The target is an FMN-binding domain-containing protein from Bacillota.

Target sequence: MNKKFFLGALALVMLAGCGNANTGVDEEGAAASDAPATADAKTTSAEIEQDGATTKAEVTKEGDKVTAVSIDVIDEEGLSKKDLGDDYGMKAASTIEKEWYEQVEFLENYILENGVDSIKMTDDGKAENEDLKSGCTISIKTMVDAVKEAEAK

Starting binder: SLSEEERERIMIEELQEIILEMKKTKEKYKAIARKVGGKVTKYLKKYFYKRMAQYKEEFLKIIKKYGGEDIEENEEEFEELFVNPMMEEIINQ

Structure prediction before any mutation:
Amino acid sequence: MNKKFFLGALALVMLAGCGNANTGVDEEGAAASDAPATADAKTTSAEIEQDGATTKAEVTKEGDKVTAVSIDVIDEEGLSKKDLGDDYGMKAASTIEKEWYEQVEFLENYILENGVDSIKMTDDGKAENEDLKSGCTISIKTMVDAVKEAEAK
Amino acid sequence: SLSEEERERIMIEELQEIILEMKKTKEKYKAIARKVGGKVTKYLKKYFYKRMAQYKEEFLKIIKKYGGEDIEENEEEFEELFVNPMMEEIINQ
Repeated sequence: MNKKFFLGALALVMLAGCGNANTGVDEEGAAASDAPATADAKTTSAEIEQDGATTKAEVTKEGDKVTAVSIDVIDEEGLSKKDLGDDYGMKAASTIEKEWYEQVEFLENYILENGVDSIKMTDDGKAENEDLKSGCTISIKTMVDAVKEAEAK
Repeated sequence: SLSEEERERIMIEELQEIILEMKKTKEKYKAIARKVGGKVTKYLKKYFYKRMAQYKEEFLKIIKKYGGEDIEENEEEFEELFVNPMMEEIINQ
């Protein structure tokens, strides 16, 4: 087997054969605009800058009820940690084997179910609540602060 | 116990799966580049190349597993055939 010609041939077939992957899929994603039944949803946001990074929180309320929480961290070049997803690369070093975005999503759901004021933290800003620690072991103080600020608007 | 033809077919199928994932990663990074104003920043390059290095490790393991030789030559071709063209697409999105 001639590996030099083999890789070249494989690259040609695979790169050429995938040229249509962009058609149709993005339009369906963009067209999924089923609006919620409520007209009174209000979204507020807050940002906290620390060490060149920006922690961003968005909170959606329907009346007095928080119905969505979104947290992200944007680096000094504008890259979103959530957009990086698995490529951020925390999972292998995490004691709970969870990526950064997965732990943040766990925190978001915890806030939705229990309220942000239920969260207790260590002096170094990590969760003390046992049912939160099970899915989120990263530092959360700035994220919790951003959510509280957004909720107060 | 696998014939040479069966081993080659399986190897090709596994390599194709990796190439498909690399194409998805390329499109992801094109979208990220657009979102940050069309700039391919230092950190964007760092994350992309880190991910490509992981794909290269998987790719070479498969070649070695199914009787491939000359890992150094395959590393150079991987960069030339896949990584460099994909970065160029990300730059030009």

All structures and binding effects described here are predicted by computation, and none has been measured.

## Step 1

The thing to know about the binder changes E8→K, Y29→F, K35→L and I63→Y is that they are predicted to weaken the interaction with the target. In the first helix, F29 still rests against target L84 and D87 but lacks the hydroxyl that hydrogen-bonded to D87, and L35 gives up the salt bridge to target D83. K8 makes no lasting contact. The polar losses may outweigh the new packing, which includes Y63 against target L10. The starting design remains the parent, the best design so far, on which each step builds.

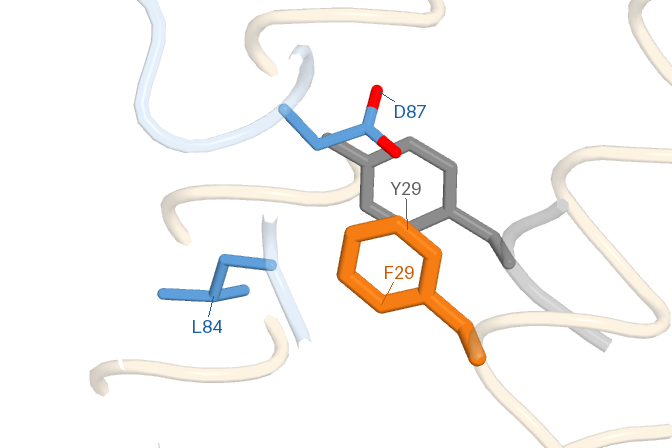
Y29→F beside target L84 and D87, with the old side chain gray, the new one orange and target residues blue. Only one of the repeated predictions is pictured each time, with dashes for its possible hydrogen bonds; only those that persist from model to model count as bonds in the text.

## Step 2

The binder receives Q16→V, T41→D and E77→W. The predicted outcome for binding is a steep decline, with no reliable placement on the target. In the parent, Q16 has no steady contact, binder E77 lies against target L7, and loop residue T41 hydrogen-bonds to the target's own E77. Aspartate at 41 would put like charges together, one possible cause.

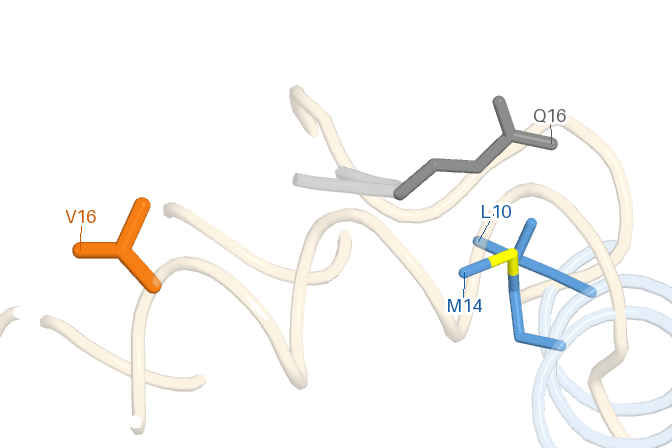
Q16→V overlaid on the parent's pose, near target L10 and M14.

## Step 3

Note on T25→A, V36→Q, T41→N and I62→T: predicted binding stays about where it was. Positions 25 and 62 had little or no contact to lose. Q36 and N41 only graze the target's E77–L79 loop, and binder Y43 loses its backbone hydrogen bond to target E77. These looser contacts do not explain the level result. The parent is kept.

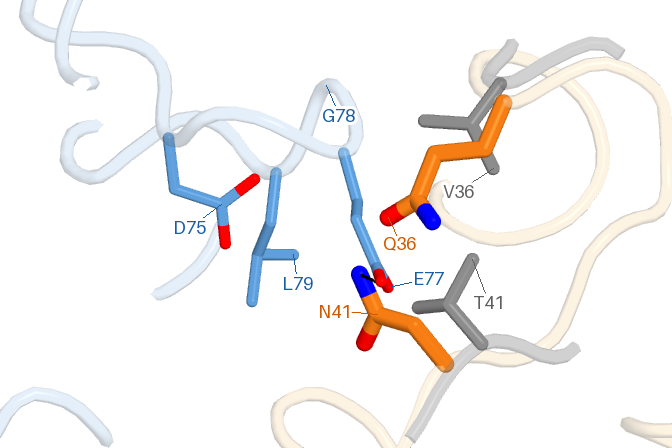
V36→Q and T41→N beside target D75, E77, G78 and L79.

## Step 4

K35→L with R51→M leaves a much weaker binder in the model, one that cannot be placed with confidence. In the parent, K35 on the first helix pairs with target D83, and R51 on the second pairs with target D87. The replacements keep some hydrocarbon bulk but no charge, which suggests that greasy contact alone serves these aspartates poorly.

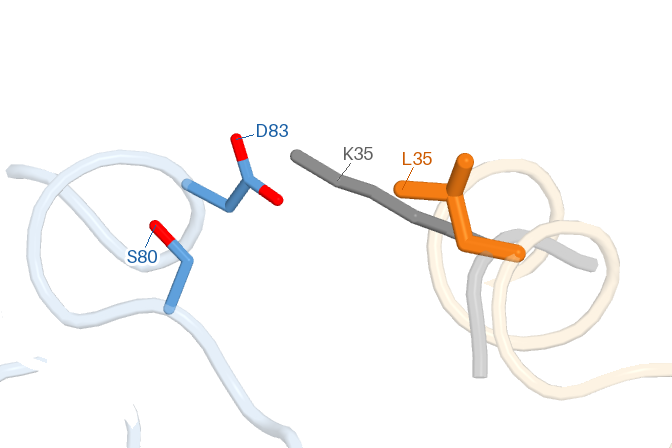
K35→L overlaid on the parent's pose, near target S80 and D83.

## Step 5

According to the prediction, T25→V and E77→G make the binder far worse at holding the target, and its position becomes uncertain. T25 only brushed target D87, while binder E77, in the third helix, lay against target L7. Glycine removes that side chain and tends to destabilize helices, so it is a plausible culprit, though not tested alone.

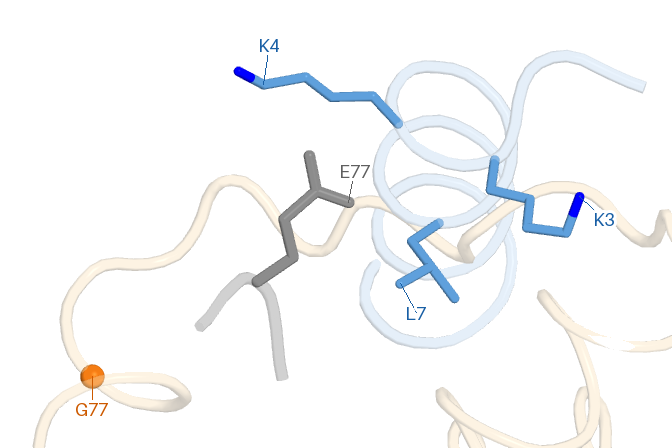
Binder E77→G overlaid on the parent's pose, near target K3, K4 and L7.

## Step 6

The thing to know about Y43→R and Y47→N, both in the second helix, is that they weaken the modelled interaction. R43 forms salt bridges with target D75 and E76 and keeps the backbone hydrogen bond to target E77. However, the ring of Y47 covered target L79, L84 and Y88, whereas the small, polar N47 merely skims L84 and D87. Losing that hydrophobic cover probably costs more than the charge pairs return.

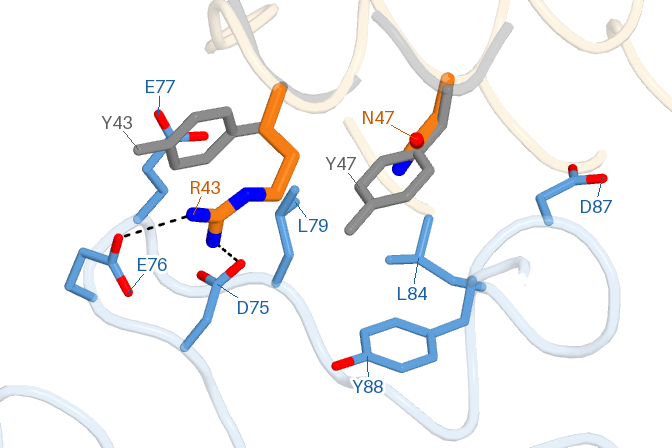
Y43→R and Y47→N among target D75, E76, E77, L79, L84, D87 and Y88.

## Step 7

The changes here are L20→Y and L44→I. The computed outcome is a large decline in binding, with no dependable bound arrangement. Binder L44 sat against target L79, while L20 had no regular contact. Isoleucine branches closer to the backbone and may fit the second helix less well, or tyrosine may disturb the binder's fold. The contacts cannot decide between these.

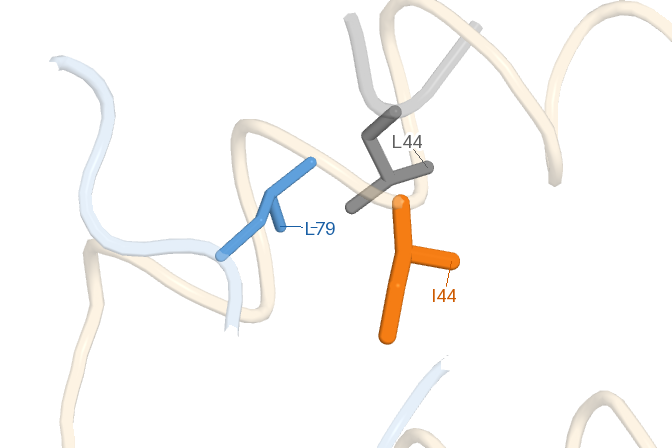
L44→I overlaid on the parent's pose, beside target L79.

## Step 8

Note on I12→M and Y29→V: predicted binding drops sharply, and the model no longer settles on a complex. Binder I12 had no steady contact, but Y29 touched target L84 and hydrogen-bonded to D87. Valine has neither the reach nor the hydroxyl to do the same, making it the likelier cause.

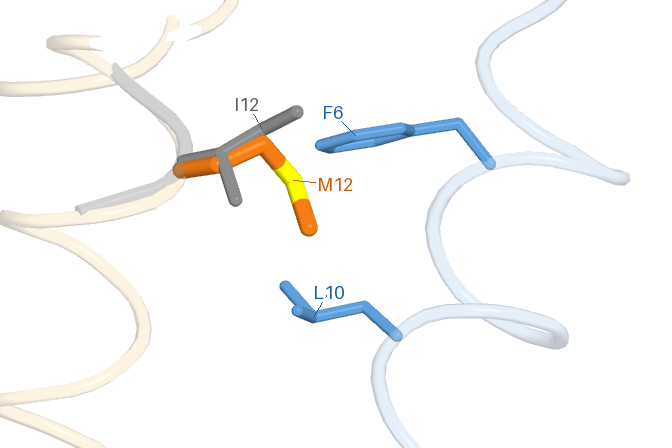
I12→M overlaid on the parent's pose, near target F6 and L10.

## Step 9

V36→Q with E69→Y leaves the binder stronger in the prediction. Q36 touches target G78 but drops valine's contact with L79, and nearby binder K42 gains a backbone hydrogen bond to target E77. Y69, in a loop, has no steady contact. A better seat on the target loop may help, but V36→Q also appeared in the neutral step 3, so it cannot simply take the credit. This design becomes the parent.

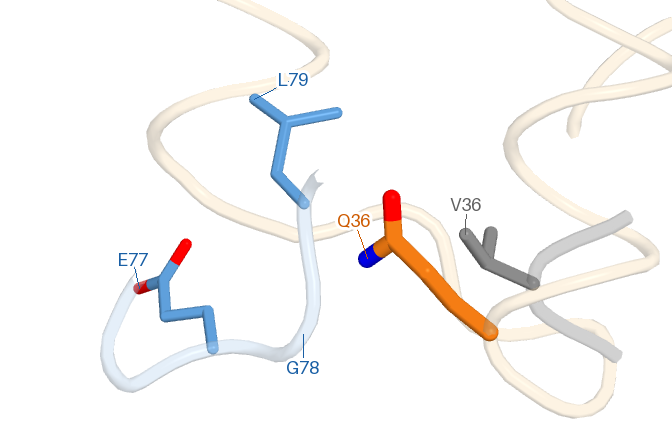
V36→Q beside target E77, G78 and L79.

## Step 10

According to the prediction, K23→E, T41→K, Y43→K and I71→P make the binder better at holding the target. K41 hydrogen-bonds to the backbone of target E77, and K43 forms salt bridges with target D75 and E76. Binder Q36 gains a hydrogen bond to the target G78 backbone and I12 meets target F6, although Y29 slips off target L84. E23 and P71 make no lasting contact. Positive charge facing an acidic loop is a reasonable explanation, and all four changes carry forward.

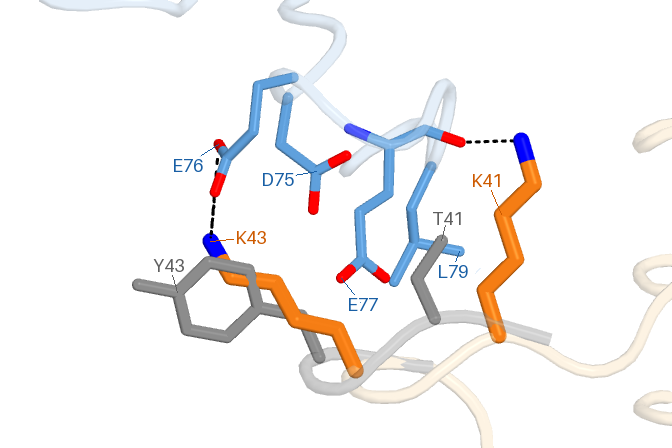
Y43→K and T41→K beside target D75, E76, E77 and L79.

## Step 11

The thing to know about K35→Y, K41→Y, R51→N and E73→D is that they greatly weaken the predicted interaction, leaving no trustworthy pose. Binder E73 had no steady contact, but K35, K41 and R51 met target D83, E77 and D87 respectively. Stripping positive charge from so much of this acidic surface probably explains the loss.

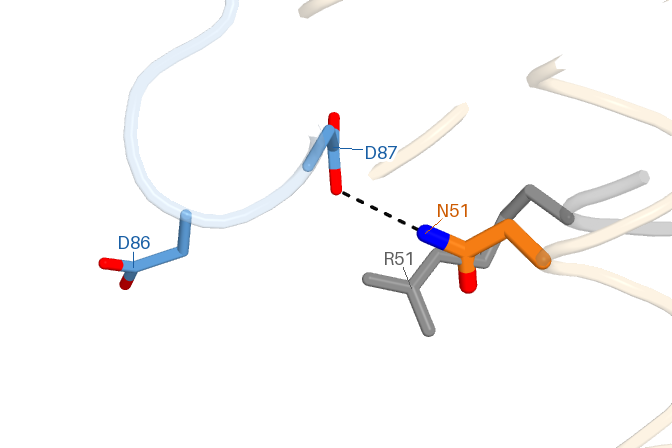
R51→N near target D86 and D87.

## Step 12

The binder is given Y29→Q and F82→I. The expected outcome for binding is a marked decline. Q29 still hydrogen-bonds to target D87 but no longer packs against it. In the third helix, F82 lay on target L10 and A11, whereas I82 only grazes L7 and A11. Binder K28 also loses its packing with target L84, and Q36 its hydrogen bonds to the target loop. Keeping the bond to D87 is apparently not enough when the surrounding fit loosens.

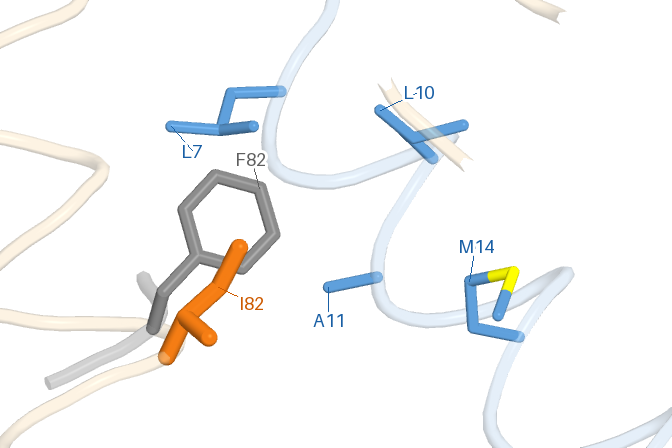
F82→I near target L7, L10, A11 and M14.

## Step 13

Note on Q36→V, K41→N and E73→W: computed binding is essentially unchanged. V36 and N41 give up hydrogen bonds to the target loop's backbone, and binder K43 loses its salt bridge to target E76. In exchange, W73 lies against target K3 and K4, binder K43 and L44 meet target L79, and L81 meets target G8. New packing seems to offset the lost polar contacts. The parent stays.

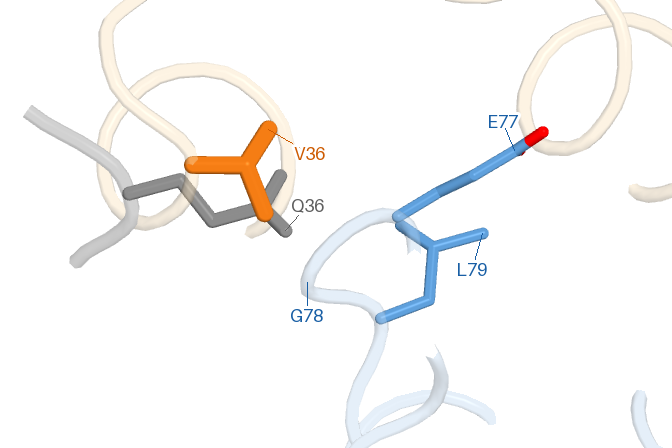
Q36→V beside target E77, G78 and L79.

## Step 14

L15→F, I32→Y, K43→R and R51→K leave a far weaker binder in the model, with no well-defined placement. In the parent, L15 touches target F6 and L10, I32 touches target D83, K43 pairs with target D75 and E76, and R51 with target D87. Charge is conserved, so shape may matter: the new rings could crowd the interface, or the shorter lysine could miss D87.

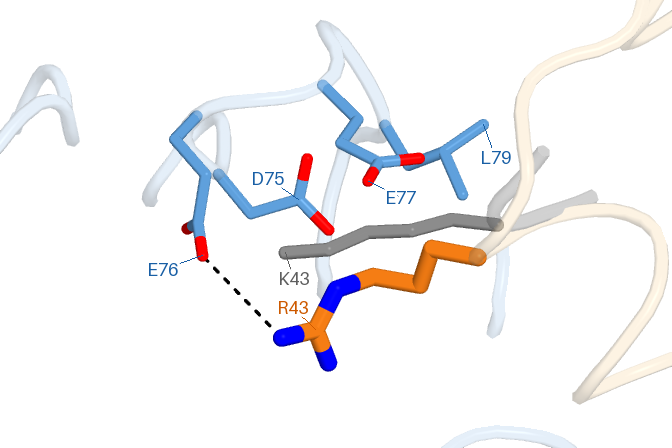
K43→R beside target D75, E76, E77 and L79.

## Step 15

According to the prediction, M11→I, Y29→L and F82→G make the binder much worse at holding the target, and the pose becomes unreliable. Each change alters a contact: M11 with target F6, Y29 with target D87, and F82 with target L10 and A11. Leucine offers no side-chain hydrogen bond and glycine no side chain, so both the acidic patch and the target's hydrophobic N-terminal helix probably lose support.

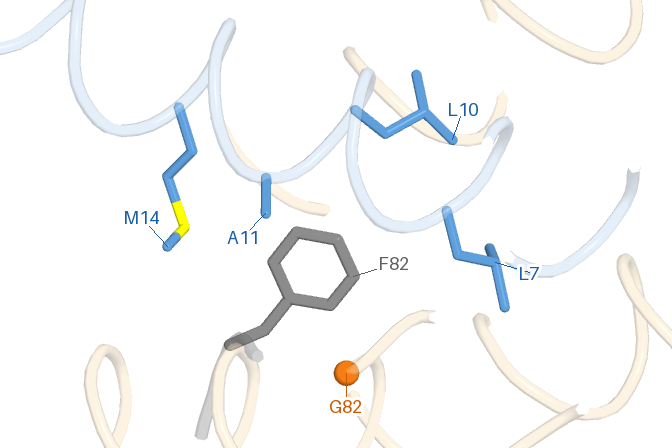
F82→G overlaid on the parent's pose, near target L7, L10, A11 and M14.

## Step 16

The thing to know about L15→K, E23→M, K35→D and E73→Y is that they severely weaken the modelled interaction. The binder shifts. Its K15 loses leucine's contacts with target F6 and L10, and D35 loses the salt bridge to target D83. M23 reaches target L15 and Y73 brushes target F6, apparently too little to compensate for a charge facing a hydrophobic helix and an acid facing an acid.

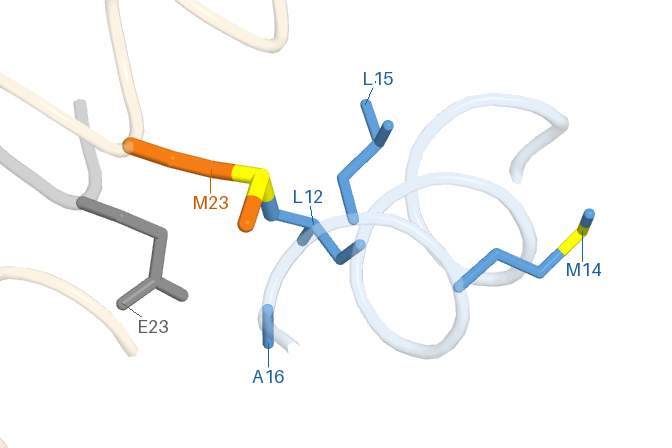
E23→M near target L12, M14, L15 and A16.

## Step 17

The first helix receives K26→A, I32→T and Q36→R. The predicted outcome is a large fall in binding, with no convincing docked position. K26 only skimmed target C18, I32 rested on target D83, and Q36 hydrogen-bonded to the backbone of target E77 and G78. Threonine offers less packing surface, and arginine may be too long for this spot, so positive charge need not help everywhere along the acidic loop.

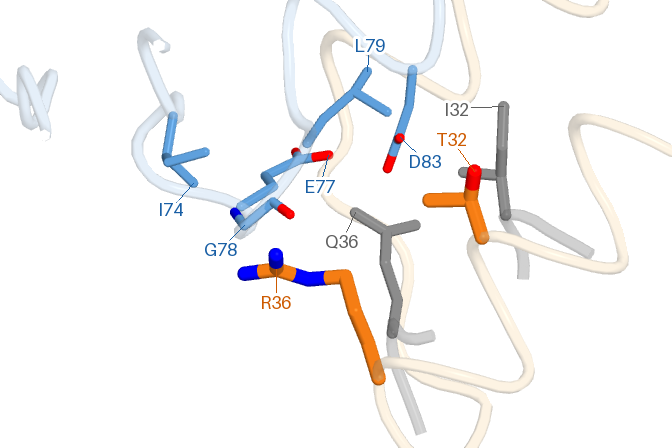
Q36→R and I32→T overlaid on the parent's pose, near target I74, E77, G78, L79 and D83.

## Step 18

Note on K43→R, L44→M and F82→M: predicted binding goes up. R43 keeps the salt bridge to target D75 and the backbone bond to target E77, but not the bridge to E76. M44, like leucine, only grazes target L79, and M82 retains contact with target L10. The pose shifts, moving binder M11 from target F6 to F5, and I12 from F6 to target L12 and V13. Since R43 also featured in the weaker designs of steps 6 and 14, the gain may owe more to this repacking than to arginine itself. All three changes are kept.

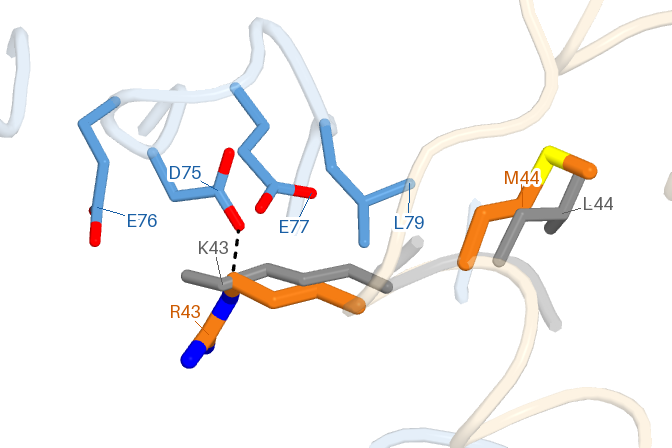
K43→R and L44→M beside target D75, E76, E77 and L79.

## What the target wants

The design from step 18 is the best overall, with a confidently modelled interface and predicted binding far better than the start. It carries K23→E, V36→Q, T41→K, Y43→R, L44→M, E69→Y, I71→P and F82→M.

Final binder: SLSEEERERIMIEELQEIILEMEKTKEKYKAIARKQGGKVKKRMKKYFYKRMAQYKEEFLKIIKKYGGYDPEENEEEFEELMVNPMMEEIINQ

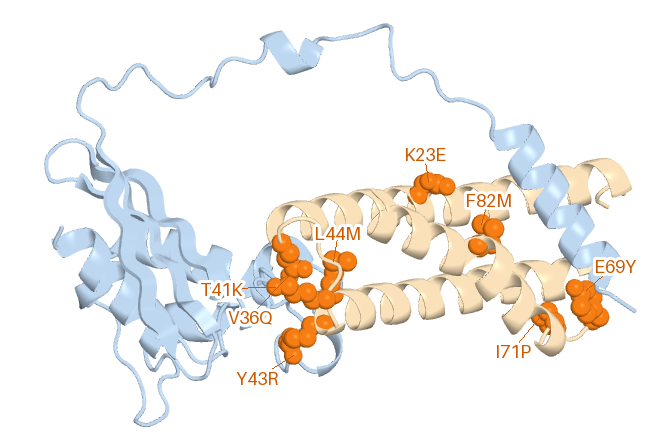
The final complex, with the target pale blue, the binder pale orange and side chains that differ from the start as orange spheres.

Because changes came in groups, these preferences are inferences. Around target D83 and D87, the predictions favor positive binder residues K28, K35 and R51, the ring and hydroxyl of Y29, and the compact hydrophobic I32. Beside them, aromatic Y47 covers target L79, L84 and Y88.

At the target's acidic D75–E77 loop, they favor lysine at binder position 41 and lysine or arginine at 43, with backbone hydrogen bonds from 42 and 43. Glutamine or valine fits at 36, against target G78.

The target's N-terminal helix calls for hydrophobic partners. Binder M11, I12, L15 and I19 line target F5, A9, L12 and V13, while F59, L60, I63 and F78 surround target F6, and L81 and M82 meet target L10. At the target's tip, binder Y69 hydrogen-bonds to the N2 backbone and binder E77 pairs with K3.

The predictions argue against neutral replacements at 35 and 51, acids at 35 or 41, loss of tyrosine at 29 or 47, a charge at 15, and glycine at binder positions 77 or 82.